# Reading a nanobody interface on a Rieske protein, one mutation at a time

One histidine gives this target surface its character: in Rieske proteins, two histidines and two cysteines hold an iron-sulfur cluster, and this is one of those histidines. The target is a Rieske (2Fe-2S) protein from Planctomycetota, possibly a single domain of it.

Target sequence: MAAVNLIEATAVPTGQAAEVVANGRIFAVFNVDGQFRVIDGICPHAGGPLGKGMLRGNIVTCPWHGWQFNVESGHHCLNQRLCQKTYDSRVENNQVVIDLE

The histidine is His65, and Trp64 sits beside it. Close by is a loop running from Ile42 through Pro44, His45 and Ala46 to Gly47, which offers mostly small or greasy surface. A second stretch, from Gln80 to Lys85, brings the positive charges of Arg81 and Lys85.

The binder is a nanobody, a single antibody domain that recognizes its target mainly through three loops: CDR1, CDR2 and CDR3. Residues are numbered sequentially along the chain, not by an antibody scheme.

Starting nanobody: QVQLVESGGGVVQPGRSLRLSCAASGSTSGIYIMGWYRQAPGKQRELVASILVENGEANYADSVKGRFTISRDNSKNTMYLQMNSLKPEDTAVYYCYALVLDEDNPEYLLFNQYWGQGTQVTVSS

Here is the predicted structure of the unmutated complex.
Amino acid sequence: MAAVNLIEATAVPTGQAAEVVANGRIFAVFNVDGQFRVIDGICPHAGGPLGKGMLRGNIVTCPWHGWQFNVESGHHCLNQRLCQKTYDSRVENNQVVIDLE
Amino acid sequence: QVQLVESGGGVVQPGRSLRLSCAASGSTSGIYIMGWYRQAPGKQRELVASILVENGEANYADSVKGRFTISRDNSKNTMYLQMNSLKPEDTAVYYCYALVLDEDNPEYLLFNQYWGQGTQVTVSS
């Protein structure tokens, strides 16, 4: 496990999403009422960028085809078998941080 | 594990064409989506195009629609990006990626990201 800084916490205001490149991978970072949620950022429908999606509460809508995921659980809203990997995050020194294997 | 190798980058004049290739090897049976991101100097990596392996559906970023075409040859596990009418703004490192079904979690449809090392495209007069 290695700690990875994703993005400055202040760069993602409450209710907003960001697409992040870290360790050669695409993540999506969401600020839900001060809680940072992190999931894999490539939508499995057609490869759209979840980090550029519209966030309402815990639900992100992919900007390409409108698939919706719960950003806390990672699950697709209509098909619970379909999910994005989630990453426990923390804020350290104004950075949203996750641990990667 | 999947390995991705890009090729076909180079230096071209505006208005010309290039064709990028991305060859996939290793455990390729689970590849669900392939596509391209690009990163220009001083900018964030951005999505360019994607293609679904199952049915060949292609999707494009607005900045490249009508100029770029993504395609795939199943027999060679190779994806292509045909780039026509190239502009200086297309100058970037182009990265191939794949979403691959995670076989360790069979009760879920969960995917891992794999990335190539990138190929440089430079469009200058």
């Amino acid at each position: 496990m290695a700690a990875v800084n994703l993005i400055e916490a202040t760069a993602v205001p409450t209710g907003q999403a960001a697409e992040v490149v870290a360790n050669g991978r695409i993540f999506a970072v969401f600020n839900v009422d001060g809680q940072f949620r992190v999931i894999d950022g490539i939508c499995p429908h057609a490869g759209g960028p979840l980090g550029k999606g519209m966030l309402r509460g815990n639900i992100v809508t992919c900007p390409w085809h409108g698939w919706q995921f719960n950003v806390e659980s990672g699950h697709h809203c209509l098909n619970q078998r379909l999910c994005q990997k989630t990453y426990d995050s923390r804020v350290e020194n104004n950075q949203v941080v996750i641990d990667l294997e | 594990q999947v390995q991705l190798v890009e090729s076909g980058g180079g230096v071209v004049q505006p208005g010309r064409s290039l064709r990028l290739s991305c060859a996939a090897s290793g455990s390729t049976s689970g590849i669900y989506i392939m596509g391209w991101y690009r990163q220009a100097p001083g900018k964030q990596r951005e999505l360019v195009a994607s293609i679904l392996v199952e049915n060949g559906e292609a999707n494009y970023a607005d900045s490249v629609k009508g100029r770029f075409t993504i395609s795939r040859d199943n027999s060679k596990n190779t994806m292509y990006l045909q780039m026509n009418s190239l502009k200086p703004e297309d100058t970037a490192v182009y990265y191939c990626y794949a979403l691959v079904l995670d076989e360790d979690n069979p009760e879920y449809l969960l995917f891992n990201q794999y990335w190539g090392q990138g190929t440089q495209v430079t469009v200058s007069s």

Each mutant below is compared with the working design, meaning the best design so far. Both the structures and the changes in binding are computer predictions; nobody has measured them here.

## N59D

Is N59D, a CDR2 mutation, harmful or helpful to the complex with the target?

Result: Harmful, by prediction, and plainly so. The working design stays as it was.

In the working design, the binder's Asn59 rests against the target's Trp64 and hydrogen-bonds to His65. Asp59 keeps the tryptophan contact but loses the bond to the histidine. The two side chains are nearly the same size, so the likely problem is the swap of a neutral amide for a negative charge, which costs a polar contact here.

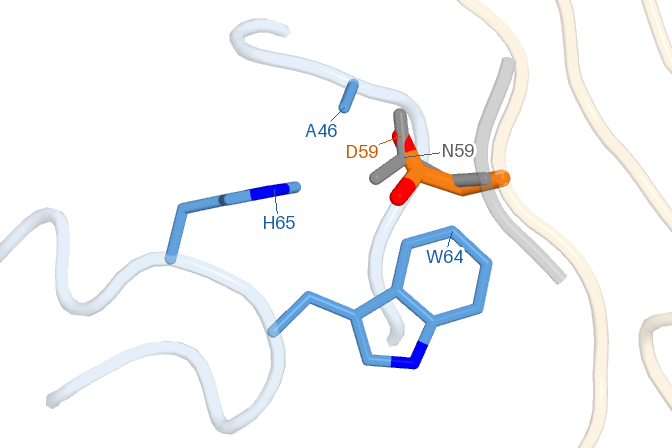
Close-up of N59D, with the old side chain in gray, the new one in orange, and the target's Ala46, Trp64 and His65 in blue. Throughout, dashed lines are the polar contacts of just the one model drawn; the text follows the consensus of the predictions, so the two can differ.

## L99G

Can you tell me whether L99G, in CDR3, improves or worsens binding to the target?

Result: It is predicted to worsen it, by a large margin. Leu99 stays.

Leu99 of the binder lies against the target's Ile42, one greasy side chain on another. Glycine has no side chain to offer in return. The model finds no dependable placement for this mutant, so its new contacts can't be read. Losing the hydrophobic contact is a reasonable inference for the drop.

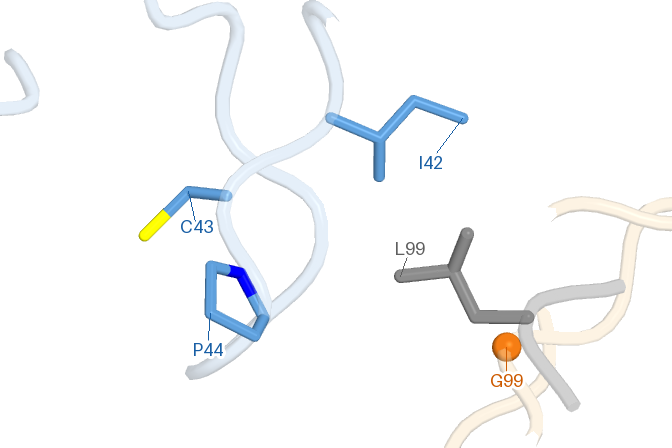
Close-up of L99G near the target's Ile42, Cys43 and Pro44.

## I33F with D102N

Does I33F in CDR1, combined with D102N in CDR3, raise binding?

Result: It doesn't; the pair is predicted to lower it greatly. Neither mutation is kept.

Before the change, the binder's Ile33 touches the target's Pro44 and Ala46, while Asp102 has no steady contact with the target. The mutant's pose is too uncertain to show what replaces those contacts. Phenylalanine is much bulkier than isoleucine, so crowding at position 33 is one possible cause, but this mutant alone can't separate the two mutations.

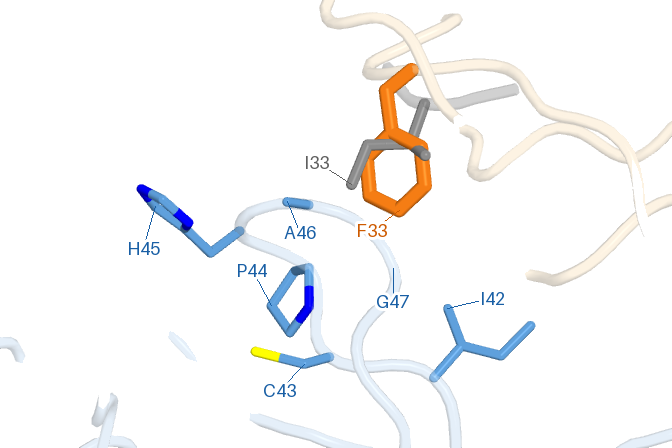
Close-up of I33F, with the target's Ile42, Cys43, Pro44, His45, Ala46 and Gly47.

## P106E

What does P106E, in CDR3, do to the strength of the complex?

Result: It is predicted to strengthen it. The working design now carries Glu106.

The contacts hardly announce this. Pro106 of the binder only grazes the target's Arg81, and so does Glu106. Elsewhere, the binder's Leu110 even gives up its contact with Lys85. What does change is charge: a negative side chain now sits near a positive arginine, and a general attraction between them may help without a defined salt bridge.

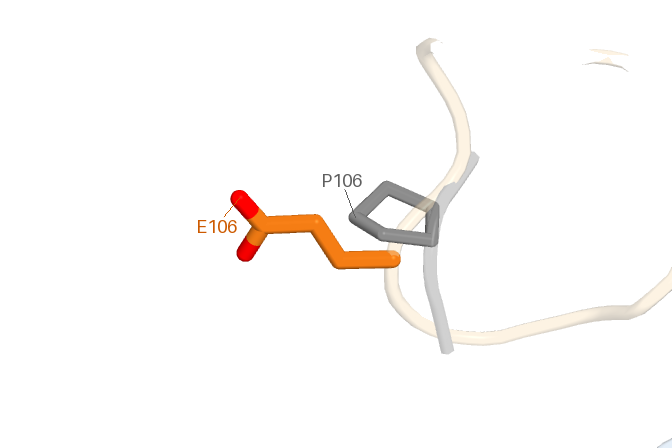
Close-up of P106E, where no target residue is close enough to be drawn.

## Y97R

Is Y97R, in CDR3, harmful or helpful to the complex with the target?

Result: Harmful, and the predicted loss is large. Tyr97 remains in the working design.

Tyr97 of the binder lies on the target's Ile42. Arginine is long enough to reach, but it carries a positive charge that finds no partner in an isoleucine. That mismatch is the likeliest reason for the loss. The mutant's pose is unreliable, so where Arg97 ends up is unknown.

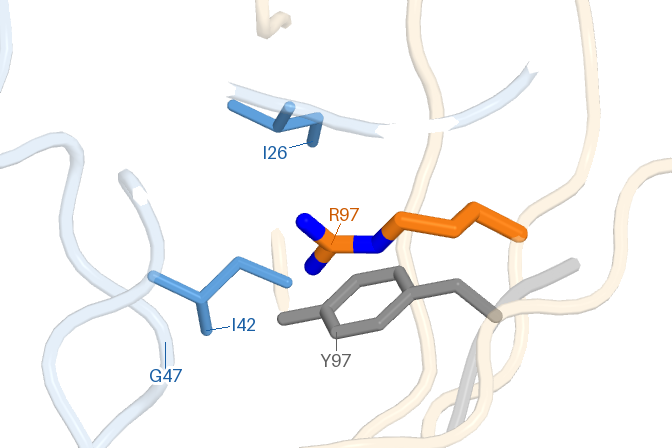
Close-up of Y97R beside the target's Ile26, Ile42 and Gly47.

## F111I

Can you tell me whether F111I, in CDR3, improves or worsens binding to the target?

Result: It worsens it in the prediction, and severely. Phe111 is retained.

The binder's Phe111 sits against the target's Pro44. Isoleucine is also hydrophobic, so greasiness alone doesn't seem to be enough at this position. The smaller side chain lacks the broad, flat aromatic ring, which may be what the proline needs. Again, the model settles on no trustworthy pose, so the replacement contacts are unknown.

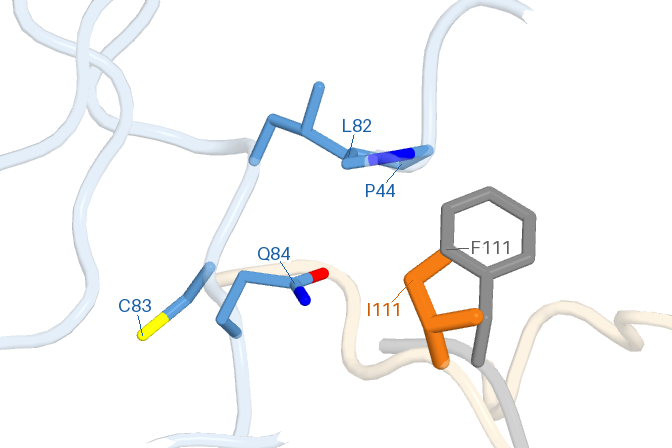
Close-up of F111I, with the target's Pro44, Leu82, Cys83 and Gln84.

## L52F

Does L52F, in CDR2, raise binding?

Result: It doesn't; predicted binding falls steeply. Leu52 stays in place.

This mutant is a warning against counting contacts. Leu52 of the binder touches the target's Ala46, and Phe52 touches both Ala46 and His45. Around it, the binder's Tyr37 gains a hydrogen bond to Glu19, Leu47 reaches Gly48 and Asn59 reaches Ala46. On the other side of the ledger, Ile33 loses Gly47 and Glu57 loses a hydrogen bond to His65. A plausible reading is that the larger ring disturbs its surroundings more than its own contacts repay.

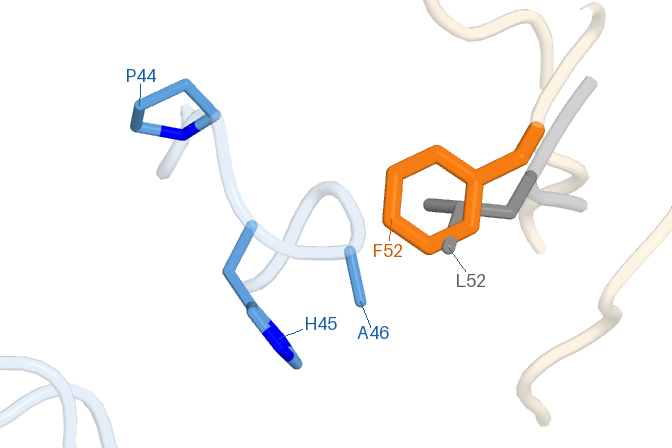
Close-up of L52F against the target's Pro44, His45 and Ala46.

## L109D with Q113T

What do L109D and Q113T, both in CDR3, do to the strength of the complex?

Result: Together they are predicted to weaken it. The working design keeps Leu109 and Gln113.

Position 109 looks healthy on paper. Its backbone still bonds to the backbone of the target's Arg81 and Cys83, it still touches Leu82, and Asp109 adds a salt bridge to Arg81. The backbones of Glu106 and Glu107 also gain hydrogen bonds to Arg81. Position 113 pays: Gln113 uses its side chain to bond to the backbone of Ile26 and also touches Ile26 and Ile42, whereas Thr113 only brushes Ile42. The shorter side chain probably can't replace those contacts, though the separate effect of L109D remains unknown.

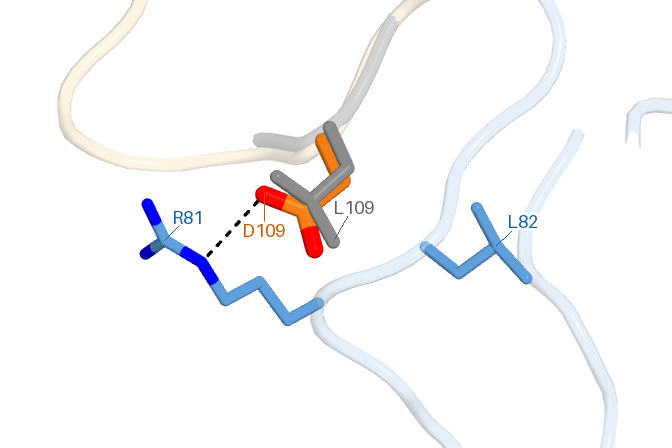
Close-up of L109D, with the target's Arg81 and Leu82.

## Y108L with Q113G

Is the CDR3 pair Y108L and Q113G harmful or helpful to the complex with the target?

Result: Harmful, with a large predicted loss. Both mutations are dropped.

The binder's Tyr108 touches the target's His75, Arg81 and Cys83, while Gln113 holds Ile26 and Ile42 as described above. With both changed, the model has no dependable pose to compare. Glycine certainly removes the Gln113 side chain and everything it could do, which may account for part of the loss. How much belongs to Y108L can't be told from this pair.

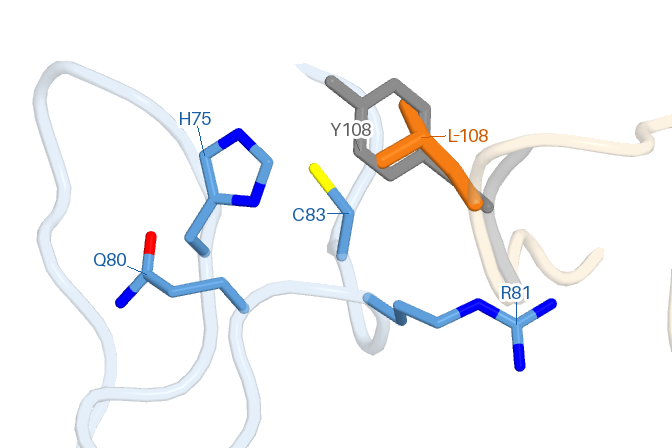
Close-up of Y108L near the target's His75, Gln80, Arg81 and Cys83.

## Y108N

Can you tell me whether Y108N, on its own in CDR3, improves or worsens binding to the target?

Result: Neither; the prediction is about level. The working design keeps Tyr108.

Asn108 holds on to the target's Cys83 but loses His75 and Arg81. Two neighbors in the binder make up some ground: Leu109 now touches Arg81 and Leu110 touches Lys85. That exchange may be why the smaller polar side chain costs so little. It also suggests that the tyrosine ring isn't essential, despite its several contacts.

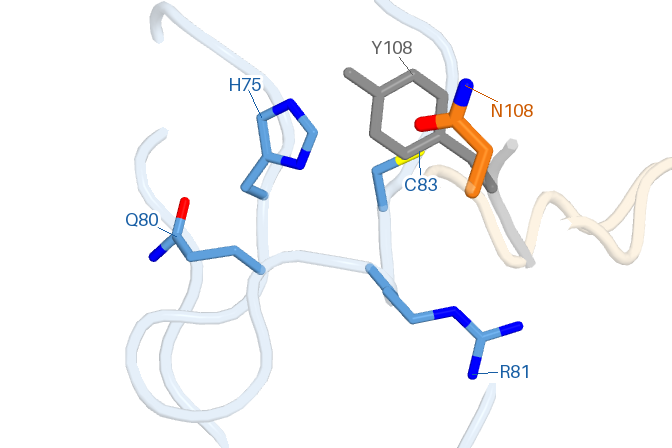
Close-up of Y108N, with the target's His75, Gln80, Arg81 and Cys83.

## L99D

Does L99D, in CDR3, raise binding?

Result: It doesn't; it is predicted to lower it. Leu99 survives a second challenge.

In the current working design, the binder's Leu99 touches both Ile42 and Pro44 of the target. Asp99 keeps Ile42 and loses Pro44. Aspartate is shorter and negatively charged, and a charge has little to gain from either of these nonpolar residues. Together with L99G, this points toward a need for a greasy side chain here.

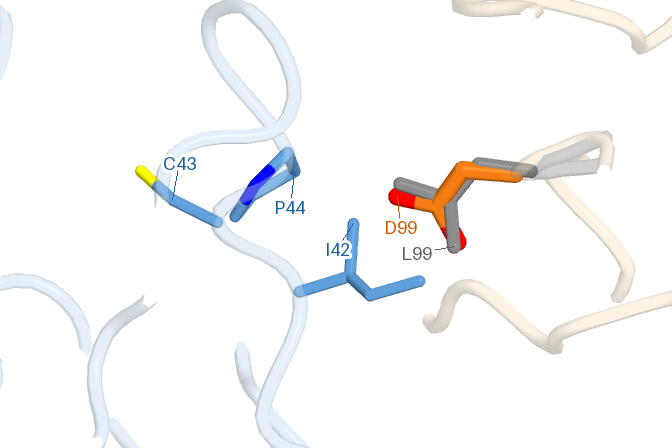
Close-up of L99D beside the target's Ile42, Cys43 and Pro44.

## I33L

What does I33L, in CDR1, do to the strength of the complex?

Result: It is predicted to weaken it greatly. Ile33 stays.

Leucine and isoleucine contain the same atoms, branched at different points. Leu33 of the binder keeps the target's Ala46 and Gly47 but drops Pro44. The neighboring Tyr32 then takes up Pro44, touching it and hydrogen-bonding to its backbone, while Glu57 loses its bond to His65. Since size and greasiness barely change, the shape of the side chain is the likely issue.

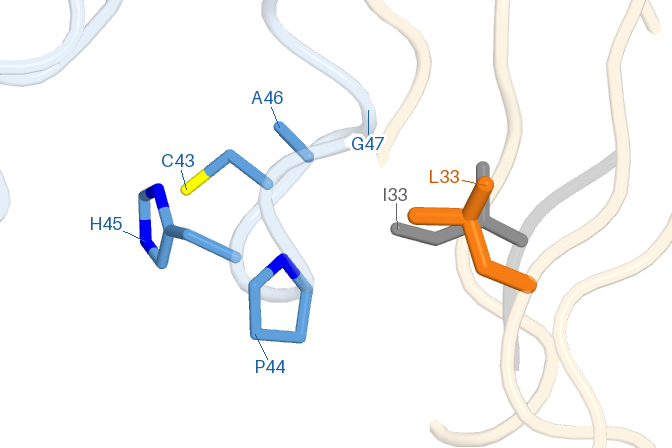
Close-up of I33L, with the target's Cys43, Pro44, His45, Ala46 and Gly47.

## I33Y

Is I33Y, at the same CDR1 position, harmful or helpful to the complex with the target?

Result: Harmful, and the predicted drop is again large. The isoleucine holds its place.

Tyr33 of the binder touches the target's Pro44, His45 and Ala46 and hydrogen-bonds to the backbone of His45, though it gives up Gly47. Nearby, Tyr32 gains Pro44, Tyr37 gains Ile42 and Leu109 gains Arg81. Only Glu57 loses out, dropping its bond to His65. So the contacts don't account for the size of the loss; the strain of fitting a bulky ring is a possible explanation.

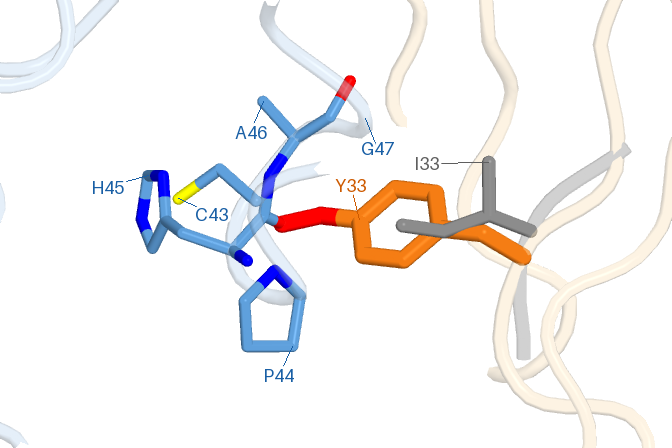
Close-up of I33Y among the target's Cys43, Pro44, His45, Ala46 and Gly47.

## N112D

Can you tell me whether N112D, in CDR3, improves or worsens binding to the target?

Result: It improves it, according to the prediction. Asp112 joins Glu106 in the working design.

Neither Asn112 nor Asp112 of the binder makes a steady contact with the target. The one recorded gain is next door but several residues back, where the backbone of Glu107 now hydrogen-bonds to the target's Arg81. That may contribute, but the contacts don't really explain why a new negative charge at position 112 should help.

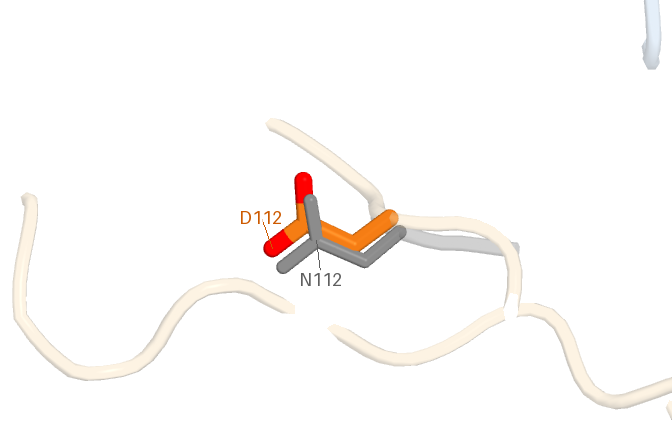
Close-up of N112D, where no target residue is close enough to be drawn.

## Y97E

Does Y97E, in CDR3, raise binding?

Result: It doesn't; it is predicted to lower it greatly. Tyr97 stays for now.

Glu97 of the binder still touches the target's Ile42, as Tyr97 does, so the contact itself isn't lost. Its character is. A negative charge against isoleucine is a poor match, just as the positive charge of Y97R appears to be. Charge of either sign seems unwelcome here.

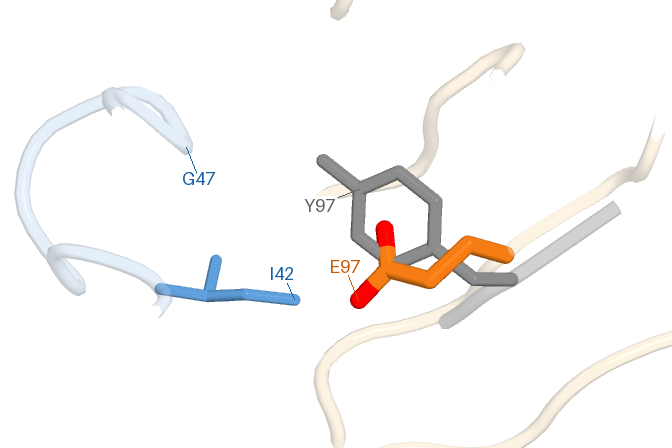
Close-up of Y97E, with the target's Ile42 and Gly47.

## Y32K with Y97M

What do Y32K in CDR1 and Y97M in CDR3 do to the strength of the complex?

Result: Together they are predicted to strengthen it. Both enter the working design, alongside Glu106 and Asp112.

Tyr32 of the binder had no steady contact with the target; Lys32 hydrogen-bonds to the backbone of Pro44. Met97 keeps the contact with Ile42, using an uncharged, flexible, greasy side chain that suits a nonpolar neighbor. The binder's Gln44 also gains a bond to the backbone of Val21. One feature looks less favorable: Asp112 now lies close to the target's Asp40, which has the same charge. Because the two mutations arrive together, neither can claim the improvement.

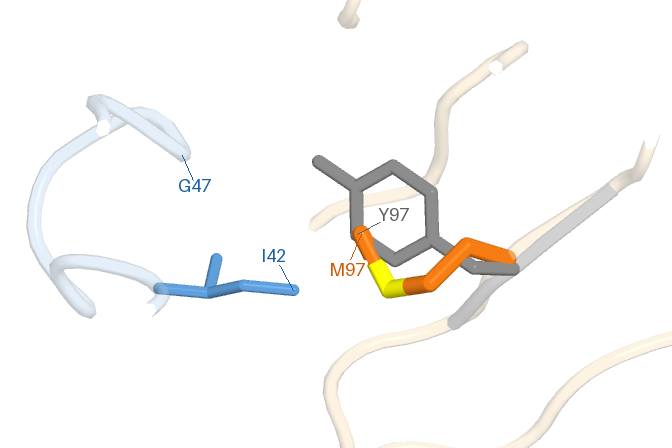
Close-up of Y97M beside the target's Ile42 and Gly47.

## L52F with L99I

Is the pair L52F in CDR2 and L99I in CDR3 harmful or helpful to the complex with the target?

Result: Harmful, by a plain predicted margin. Both leucines stay.

Phe52 of the binder only grazes the target's His45 and no longer holds Ala46. Ile99 keeps Ile42 but loses Pro44, and Gln44 loses its bond to the backbone of Val21. The bulk of Phe52 is a likely contributor, since L52F alone is also predicted to be harmful. Whether L99I helps or hurts by itself stays open.

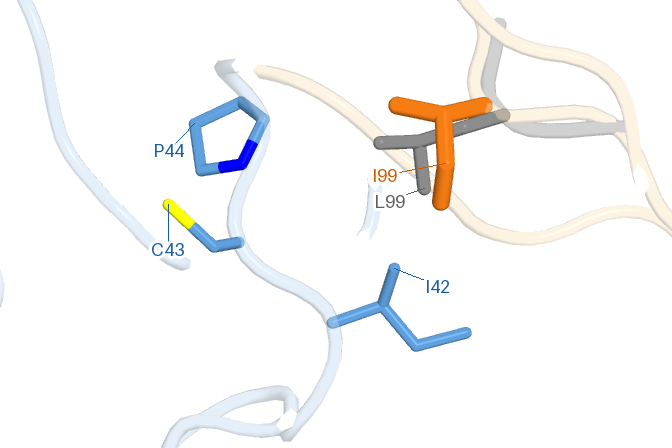
Close-up of L99I, with the target's Ile42, Cys43 and Pro44.

## I33V

Can you tell me whether I33V, in CDR1, improves or worsens binding to the target?

Result: Neither; it looks neutral in the prediction. Ile33 stays in the working design.

Val33 of the binder keeps the target's Ala46 but loses Pro44 and Gly47, and the binder's Leu52 loses Ala46 as well. Even so, predicted binding holds. Valine is slightly smaller than isoleucine and branches at the same point, close to the backbone. That shared shape may be what leucine, phenylalanine and tyrosine lack.

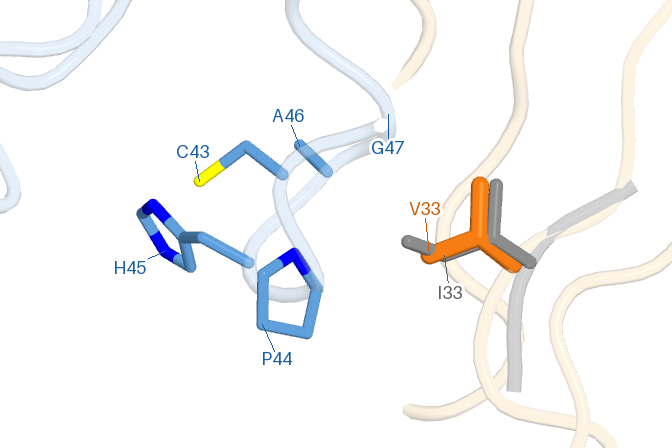
Close-up of I33V near the target's Cys43, Pro44, His45, Ala46 and Gly47.

## The final design

The best design overall is the one that carries Y32K, Y97M, P106E and N112D. It is predicted to bind far better than the starting nanobody.

Final nanobody: QVQLVESGGGVVQPGRSLRLSCAASGSTSGIKIMGWYRQAPGKQRELVASILVENGEANYADSVKGRFTISRDNSKNTMYLQMNSLKPEDTAVYYCMALVLDEDNEEYLLFDQYWGQGTQVTVSS

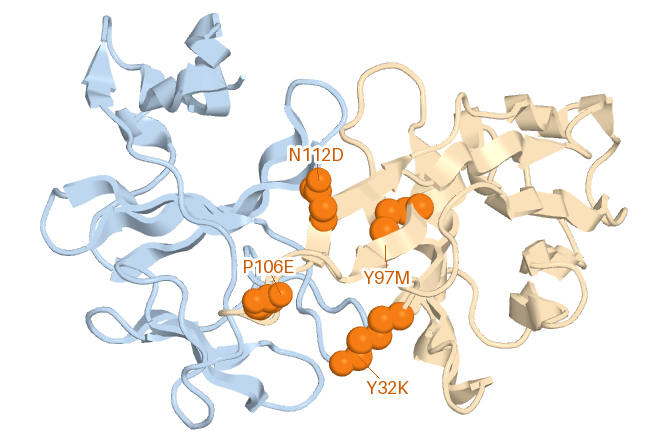
The whole final complex, with the target in pale blue, the binder in pale orange, and the side chains that differ from the start as orange spheres.

## What this target wants from a binder

The predictions favor a greasy, closely fitted center. Around the target's Ile42, Pro44 and Ala46, the binder does best with Ile or Val at position 33, Leu at 52, Leu at 99 and Phe at 111. Position 33 seems to care about shape as much as greasiness, and position 52 appears to have no room for a phenylalanine. At 99, glycine and aspartate both look costly, while isoleucine was seen only alongside L52F.

Position 97 also faces Ile42. Tyrosine and methionine are both compatible with good predicted binding there, whereas arginine and glutamate are not. Methionine came in with Lys32, so its own share of the gain is unknown, as is that of the lysine and its bond to Pro44.

Around this center, polar side chains do more specific work. Keeping Gln113, with its hold on Ile26, is the cautious choice, though both of its replacements were tested with a second mutation. Asn59 looks better than aspartate beside Trp64 and His65, even though its bond to His65 isn't seen in the final model. Position 108 is more forgiving, since asparagine roughly matches tyrosine.

Negative charge is a matter of placement. It is predicted to help at 106, near Arg81, and at 112, for reasons the contacts leave unclear. It is predicted to hurt at 59, 97 and 99. What to avoid, then, is charge against the nonpolar loop, extra bulk at 33 or 52, and the assumption that more contacts must mean tighter binding.